User: What surface does this nanobody cover on its target, the bacterial large ribosomal subunit protein uL24?

Target: MRIKKGDSVVVIAGKDKGKKGKVLQVIPKNNKVIVEGVNIITKHQKPTGQNQQGGIIKREAAIDASNVMYFEKKADQGVRIGFKFLENGDKVRVSKKTGEVID

Starting nanobody: QVQLQESGGGLVQPGGSLRLSCAASGFTLSDYYMSWVRQAPGEGREWVSSISLFSGYKYYDDSVKGRFTIARDNVKNTLYLLMDSLKSDDTAVYYCTTDDYYSSSGEYLDVWGQGTQVTVSS

In silico complex, binder last:
């Protein structure tokens, strides 16, 4: 998955299309992400074990990672992510639109 | 070493106000999705409010929306719950906690404070 926690993304499909937010969590196994302010749901939840929260909870629910693109502020749009190697051999993400390093 | 410590509870009259504080130590509070949870006598714990870790989006249970405000001070590493227009139904022990539904990438925390008592009675 090319999207990482803390990335700014824009939703490109579905009911939240056009919304921007930071990635709260990535779930690579299921190709899902949780994005701040996106896909807010209301859940009923029982208190259990260490998690003693009960009743109604409002929170971001996961969305398919294919429904978001990295939002590059300089380009003012969602962009595709590429990779390059730095002089020290580290692989970093770059914007395919501007060529700028994202990492 | 990781700890949350609530304070600011007390006895107030209906319509009164309180500010709860939650000091975090051993970790950076803004790296986590933080919540306030309350427990009334003889009842289960119920979610009150949450604040997200990056942009600080604020969420409230409908019963407290418009009356309570969650806030975070990243310099003081402290979470707040500002409670206005308090009602007898708000009587409970209030806990701050890390939200176990949004664990940090690579850093799973399930931390609860000791709680602070809020009593609203005439």
């Amino acid at each position: 998955m090319r999207i990482k926690k803390g990335d700014s993304v824009v939703v490109i499909a579905g009911k939240d299309k056009g919304k921007k937010g930071k990635v709260l969590q990535v779930i690579p196994k299921n190709n899902k992400v949780i994005v701040e302010g996106v896909n807010i749901i209301t859940k009923h939840q029982k208190p259990t074990g260490q998690n003693q929260q009960g009743g109604i909870i409002k929170r971001e629910a996961a969305i398919d990672a294919s429904n978001v693109m990295y939002f590059e502020k300089k380009a003012d749009q969602g962009v595709r992510i590429g990779f390059k190697f730095l002089e020290n051999g580290d692989k970093v993400r770059v914007s395919k639109k501007t060529g700028e390093v994202i990492d | 070493q990781v700890q949350l410590q609530e304070s600011g509870g007390g006895l107030v009259q209906p319509g009164g106000s309180l500010r709860l504080s939650c000091a975090a130590s051993g970790f950076t509070l803004s790296d986590y999705y933080m919540s306030w949870v309350r427990q009334a006598p003889g009842e289960g714990r119920e979610w009150v409010s949450s604040i997200s870790l990056f942009s600080g989006y604020k969420y409230y249970d409908d019963s407290v929306k418009g009356r309570f405000t969650i806030a975070r001070d990243n310099v003081k590493n402290t979470l707040y719950l500002l409670m206005d227009s308090l009602k007898s139904d708000d009587t409970a022990v209030y806990y701050c906690t890390t939200d176990d539904y949004y664990s940090s990438s690579g850093e799973y925390l399930d931390v609860w404070g000791q709680g602070t008592q809020v009593t609203v009675s005439s």

Model: It covers a patch of strands and loops. Its CDR2 lies against target Leu24 and Glu36, CDR1 and CDR3 reach target Glu60, and its framework meets the target loop around Gln52. Numbering is sequential along each chain, not by an antibody scheme. All structures and binding outcomes here are computed, not measured.

User: Binder Ser55 hydrogen-bonds to target Glu36 through both side chain and backbone, while binder Asp110 grazes target Gln50. Is predicted binding weaker or stronger with S55G/D110H?

Model: Weaker. The variant has no reliable placement on the target. Losing the serine hydroxyl may cost a hydrogen bond, though the histidine could also matter.

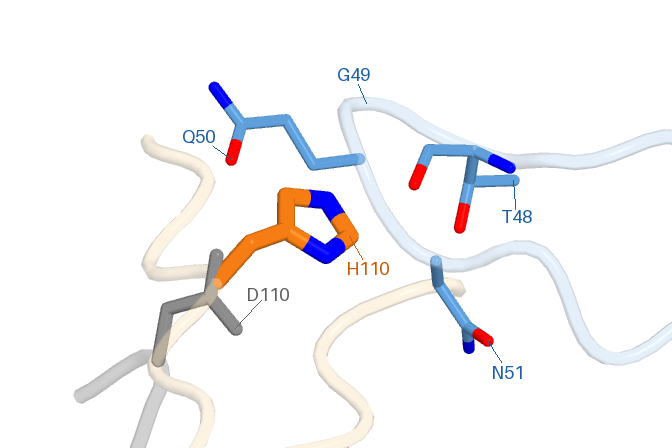
D110H is shown with the old side chain gray, the new one orange, and target Thr48, Gly49, Gln50 and Asn51 blue. These views use one predicted model apiece and draw its polar contacts as dashes; a bond that most other predictions lack is treated as absent in the text.

User: Binder Tyr101 rests on target Gln45 and Arg59, and binder Tyr102 on target Ile34, Arg59 and Glu60. If the incumbent, the best design so far, acquires Y101Q/Y102Q, which way does modelled binding move?

Model: Downward, most likely, and the pose becomes uncertain. Glutamine can hydrogen-bond but lacks the broad ring that at least one position may need.

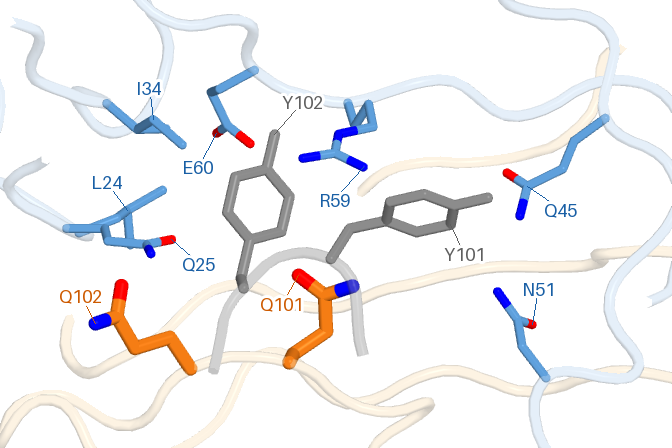
Y101Q/Y102Q is overlaid on the incumbent's pose near target Ile34, Gln45, Arg59 and Glu60.

User: Binder Tyr33 touches target Leu24 and hydrogen-bonds to target Glu60; binder Ser105 has no lasting contact. Is Y33D/S105D predicted to bind more strongly?

Model: No, it appears to bind more weakly, with no dependable pose. Binder Asp33 would replace a ring with a negative charge near target Glu60, a plausible penalty.

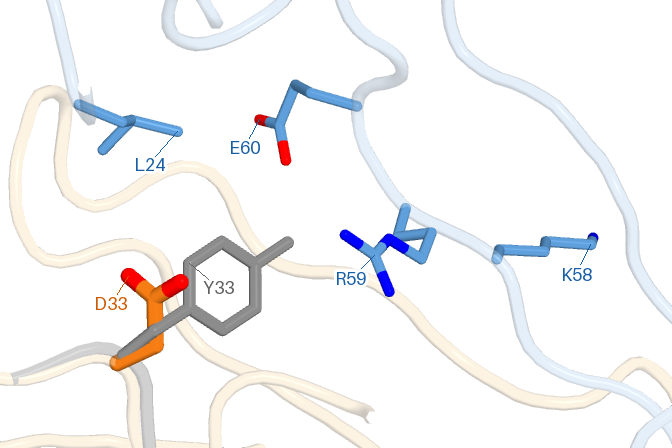
Y33D is overlaid on the incumbent's pose beside target Leu24 and Glu60.

User: Binder Asp100 has no regular partner, while binder Tyr101 meets target Gln45 and Arg59. Does D100R/Y101M strengthen or weaken the modelled complex?

Model: It weakens it, and the prediction leaves the contacts unresolved. A new positive charge near target Arg59, or the lost ring, may be responsible.

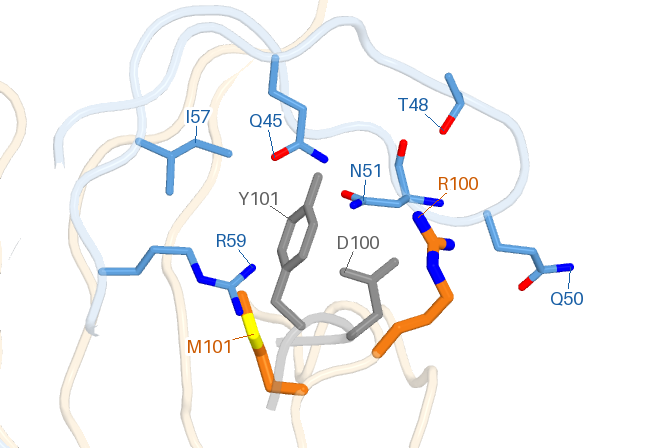
D100R/Y101M is superimposed on the incumbent's pose near target Gln45, Asn51 and Arg59.

User: Binder Tyr33 and Leu53 both touch target Leu24, and the tyrosine bonds to target Glu60. Weaker or stronger in prediction: the binder with Y33F/L53D?

Model: Weaker, with no convincing fit. Phenylalanine lacks the bonding hydroxyl and aspartate puts charge against a hydrophobic leucine, so either could hurt.

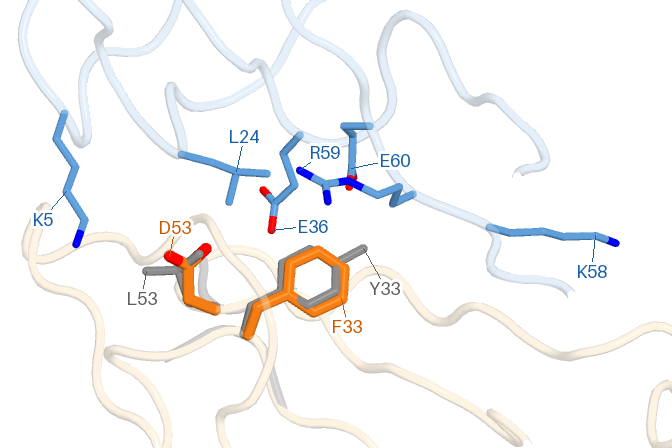
Y33F/L53D is overlaid on the incumbent's pose near target Leu24, Glu36 and Glu60.

User: Binder Phe54 nestles against target Lys5, Gly6, Lys22, Val23 and Leu24, whereas binder Asp100 is unengaged. Where would F54R/D100R move predicted binding?

Model: Most likely downward. No clear arrangement emerges, but arginine at binder position 54 would plausibly be repelled by the target lysines.

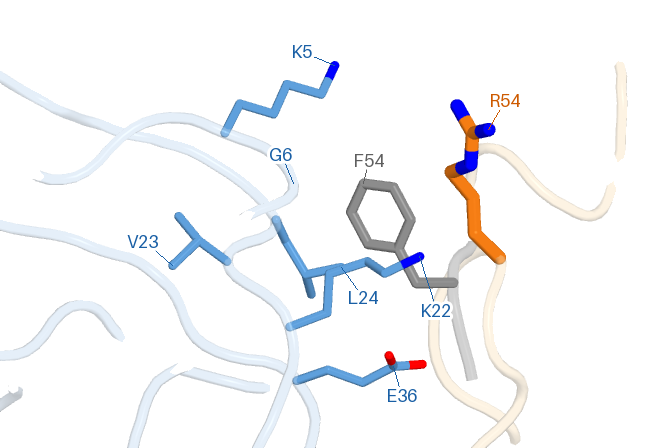
F54R is shown among target Lys5, Gly6, Lys22 and Leu24.

User: S52R/F54Y changes that same ring and binder Ser52, which hydrogen-bonds to target Glu36. Is this variant predicted to bind more strongly?

Model: No, it looks weaker, and its position is uncertain. Arginine complements glutamate's charge but may be too bulky for the serine's place; tyrosine is the milder change.

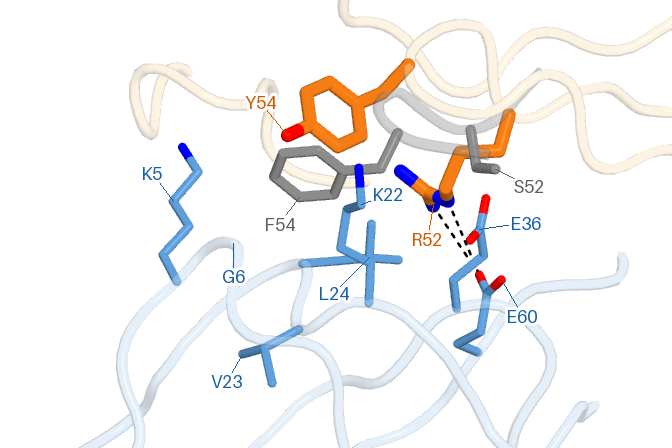
S52R/F54Y appears with target Lys22, Leu24, Glu36 and Glu60.

User: Binder Leu53 leans on target Leu24, and binder Ser104 makes no consistent contact. Does L53T/S104G strengthen or weaken the predicted complex?

Model: It weakens it, leaving no trustworthy pose. Threonine may cover the target leucine less well, and glycine may loosen CDR3.

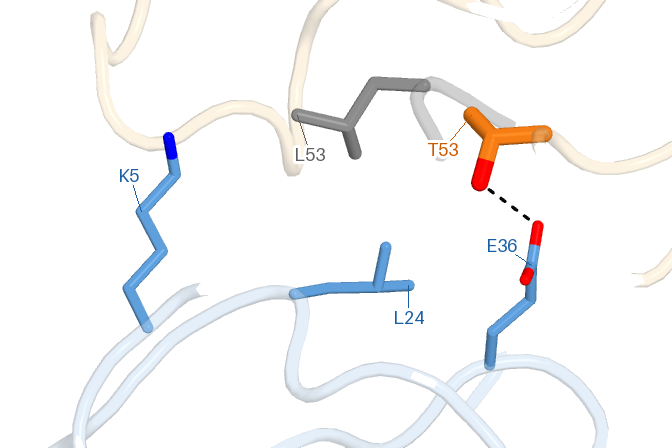
L53T is shown near target Lys5, Leu24 and Glu36.

User: Binder Phe54 sits by target Lys22 and Leu24, and binder Tyr101 by target Arg59. Is computed binding weaker or stronger with F54L/Y101T?

Model: Weaker, and the new contacts cannot be read. Both substitutions remove rings, so lost flat packing surface is a possible cause.

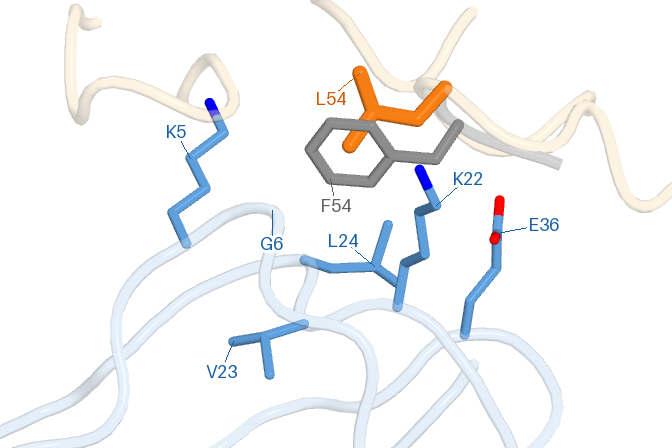
F54L is superimposed on the incumbent's pose beside target Gly6, Lys22 and Leu24.

User: Binder Ser35 only brushes target Gln53. If the incumbent takes S35T/F54R, again replacing the ring beside target Lys22, which way does predicted binding go?

Model: Downward, most likely, without a settled pose. Both variants carrying F54R lose, which casts suspicion on it, although neither isolates it.

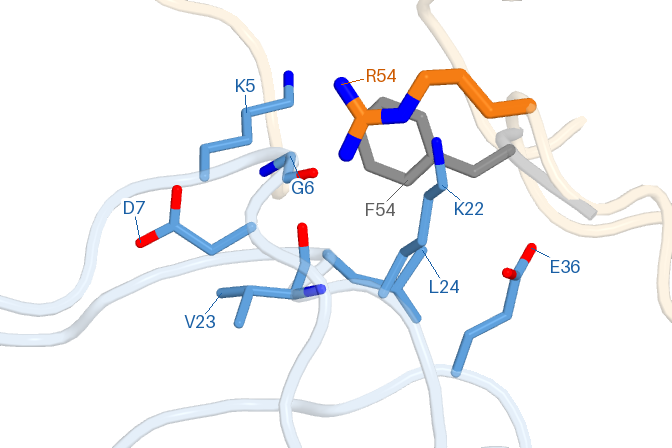
F54R is overlaid on the incumbent's pose near target Lys5, Asp7, Lys22 and Leu24.

User: Binder Ser55 bonds to target Glu36, and binder Tyr57 covers target Glu36 and Gly37. Is S55R/Y57S predicted to bind more strongly?

Model: No, apparently more weakly, with its placement in doubt. Glycine leaves backbone exposed for a ring to lie on, and serine probably cannot supply that cover.

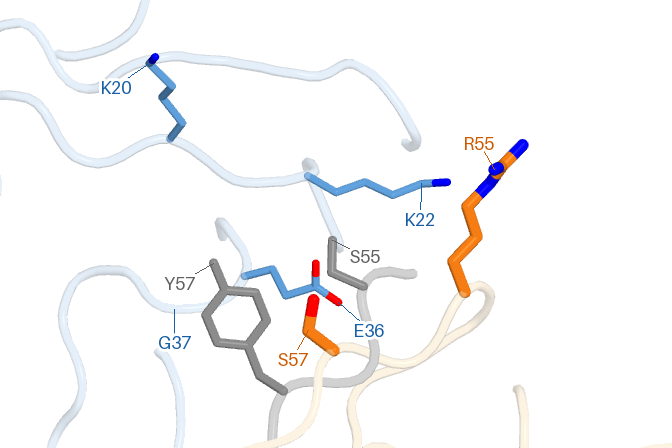
S55R/Y57S appears beside target Lys20, Lys22, Glu36 and Gly37.

User: Binder Phe54 and Ser55 both hold target Glu36 through their backbones. Does F54L/S55L strengthen or weaken the computed complex?

Model: It weakens it, and no credible pose remains. Leucines could keep those backbone bonds, so the missing ring or hydroxyl may be what matters.

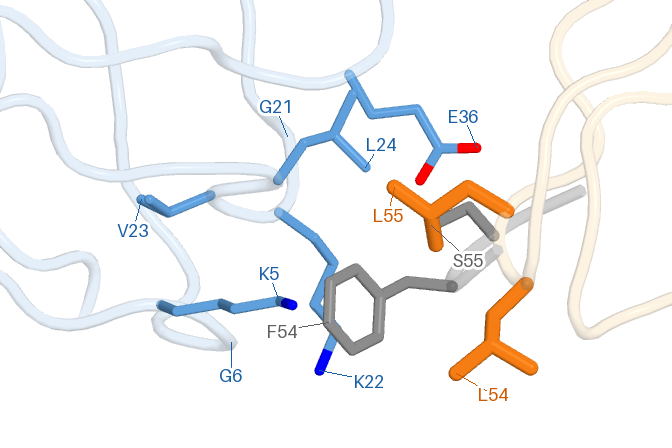
F54L/S55L is shown with target Gly21, Lys22, Leu24 and Glu36.

User: S55G/D110N removes the binder hydroxyl bonded to target Glu36 and the charge skimming target Gln50. Is predicted binding weaker or stronger?

Model: Weaker, again with undefined contacts. S55G accompanies two losses, perhaps because glycine makes CDR2 too flexible, but binder position 110 changes both times.

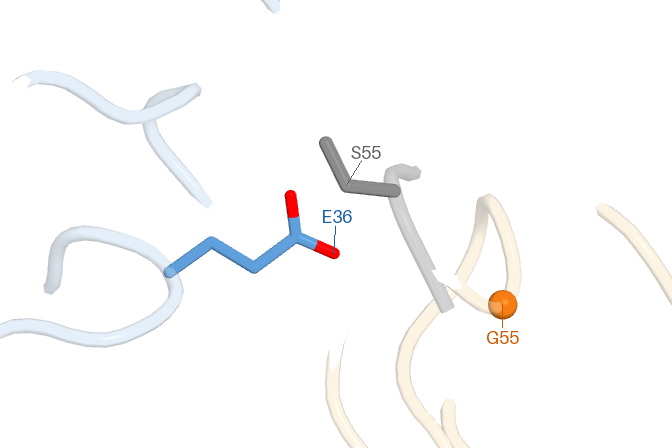
S55G is overlaid on the incumbent's pose beside target Glu36.

User: S55Q/D100N replaces that same serine at target Glu36 and the unengaged binder Asp100. Which way would modelled binding move?

Model: Upward, most likely, so this variant becomes the incumbent. Binder Gln55 keeps the backbone bond and lies against target Glu36, while binder Asn100 just reaches target Thr48. The pose shifts: binder Ser50 bonds to target Arg59, binder Tyr102 meets target Leu24, and binder Phe54 leaves target Lys5, Gly6 and Leu24. A neutral polar side chain may suit position 55, but either substitution could drive the gain.

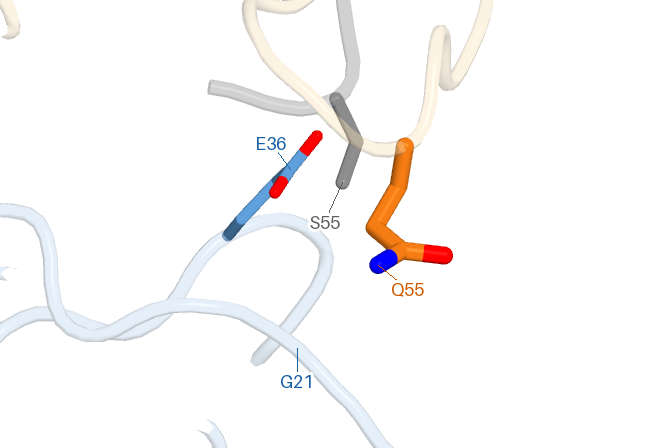
S55Q is shown beside target Gly21 and Glu36.

User: Binder Phe54 now rests on target Lys22, and binder Tyr101 on target Arg59. Is F54Y/Y101R predicted to bind more strongly?

Model: No, it appears comparable, so the incumbent stays. Binder Tyr54 adds packing against target Leu24 and Glu36, and binder Arg101 bonds to the backbone of target Lys58. Losses may offset this, including binder Tyr33's contact with target Leu24 and binder Asp99's salt bridge to target Arg59.

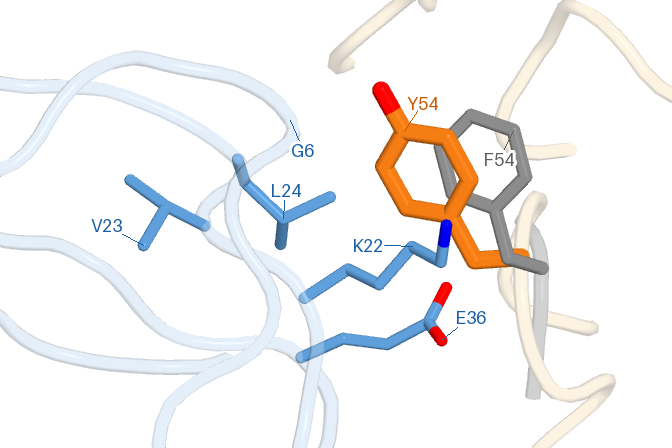
F54Y appears with target Gly6, Lys22, Leu24 and Glu36.

User: Binder Ser52 bonds to target Glu36, and binder Asp110 skims target Thr48 through Gln50. Does S52T/D110N strengthen or weaken the predicted complex?

Model: It strengthens it, and both substitutions carry forward. Binder Thr52 keeps the bond, while binder Asn110 has no persistent contact. Binder Arg45 gains a backbone bond with target Gly54, and binder Phe54 regains target Gly6 and Leu24, though binder Ser50 loses its bond. Threonine may steady CDR2 while preserving the hydroxyl, but its share is not isolated.

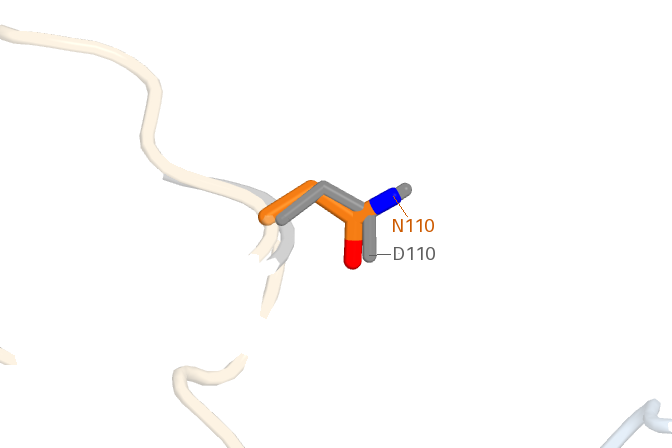
D110N is shown with the earlier binder overlaid on the new pose and no target residue near enough to draw.

User: Binder Phe54 now touches target Gly6, Lys22, Leu24 and Glu36; binder Tyr108 has no stable partner. Weaker or stronger in prediction: the binder with F54Y/Y108K?

Model: Stronger, making it the incumbent. Binder Tyr54 keeps the same contacts, binder Lys108 is also unengaged, and binder Gln55 picks up target Gly21. The contacts do little to explain the gain.

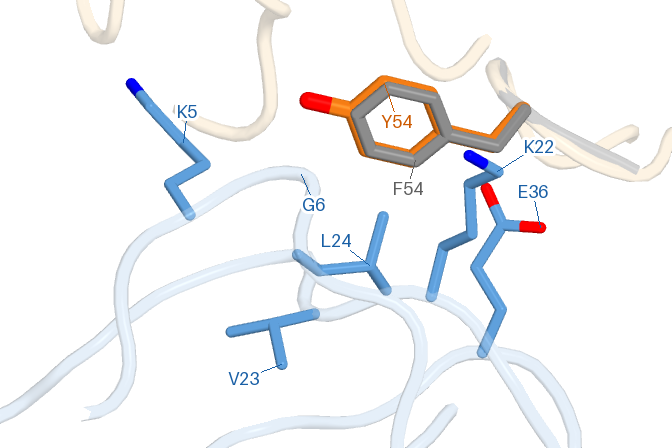
F54Y is shown among target Gly6, Lys22, Leu24 and Glu36.

User: Binder Tyr57 covers target Glu36 and Gly37, while binder Tyr101 no longer has a steady partner. Where would Y57F/Y101R move computed binding?

Model: Most likely upward, and both are kept. Binder Phe57 covers the same residues, suggesting the hydroxyl is dispensable. Binder Arg101 only grazes target Gln53, Ile57 and Arg59, so the source of the gain is unclear.

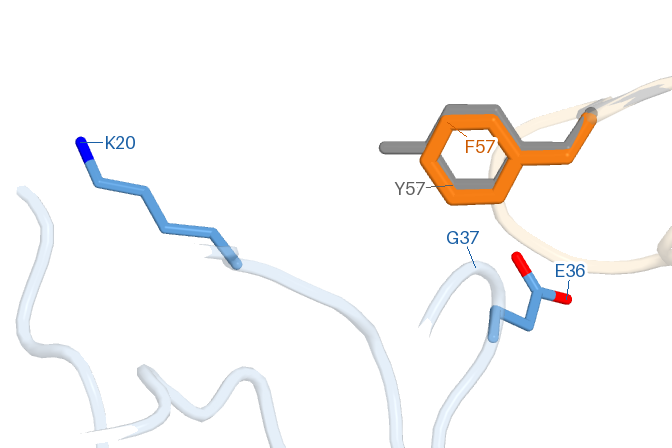
Y57F appears beside target Lys20, Glu36 and Gly37.

User: Binder Gln55 lies on target Gly21 and Lys22, bonding to the latter's backbone; binder Tyr102 covers target Leu24, Gln25 and Ile34. Is Q55R/Y102E predicted to bind more strongly?

Model: No, it appears to bind far more weakly, and the incumbent stands. Binder Arg55 holds target Glu36 but loses the glutamine's other contacts. Binder Glu102 trades the ring's packing for a salt bridge to target Lys5, and binder Leu53 loses its backbone bond to target Glu36. New charge pairing probably cannot repay these losses.

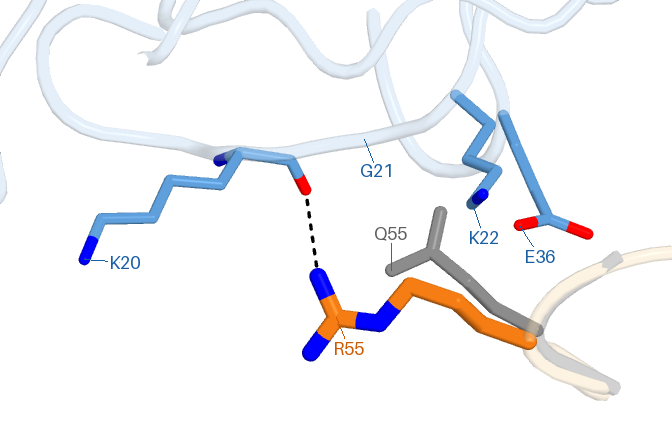
Q55R is shown with target Lys20, Gly21, Lys22 and Glu36.

User: Which design is best overall?

Model: The one carrying S52T/F54Y/S55Q/Y57F/D100N/Y101R/Y108K/D110N. It has a confidently modelled interface and is predicted to bind far better than the start.

Its sequence: QVQLQESGGGLVQPGGSLRLSCAASGFTLSDYYMSWVRQAPGEGREWVSSITLYQGFKYYDDSVKGRFTIARDNVKNTLYLLMDSLKSDDTAVYYCTTDNRYSSSGEKLNVWGQGTQVTVSS

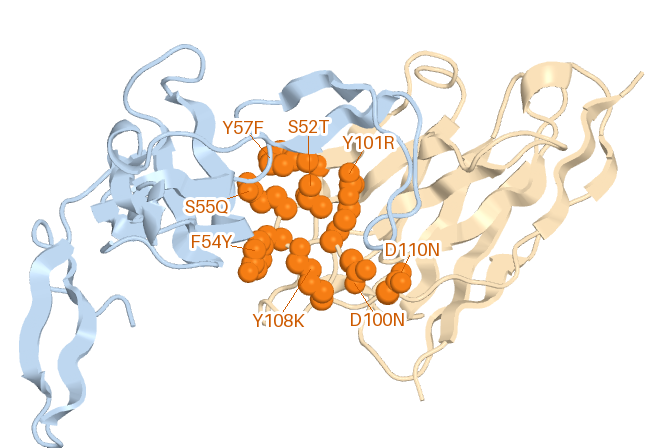
The whole final complex shows the target in pale blue, the binder in pale orange and the substituted side chains as orange spheres.

User: What does this target want from a binder?

Model: The predictions favor a CDR2 that surrounds target Glu36 with hydrogen bonds, many from its backbone. In the binder, that goes with a small hydroxyl side chain at 52, leucine at 53, aromatic rings at 54 and 57, and neutral, polar glutamine at 55. Binder Tyr33 and Tyr59 bond to target Glu60, and binder Tyr102 covers target Leu24 and Ile34. Binder Trp47, Asp99 and Trp112 hold the target loop around Gln53, and binder Asp62 pairs with target Lys58, though no variant tests these.

Because substitutions come in pairs, individual preferences remain inferences. With that caution, the predictions favor avoiding arginine at binder positions 52, 54 and 55, leucine at 54 or 55, glycine at 55, and acidic side chains at 33, 53 and 102, which face the hydrophobic patch around target Leu24.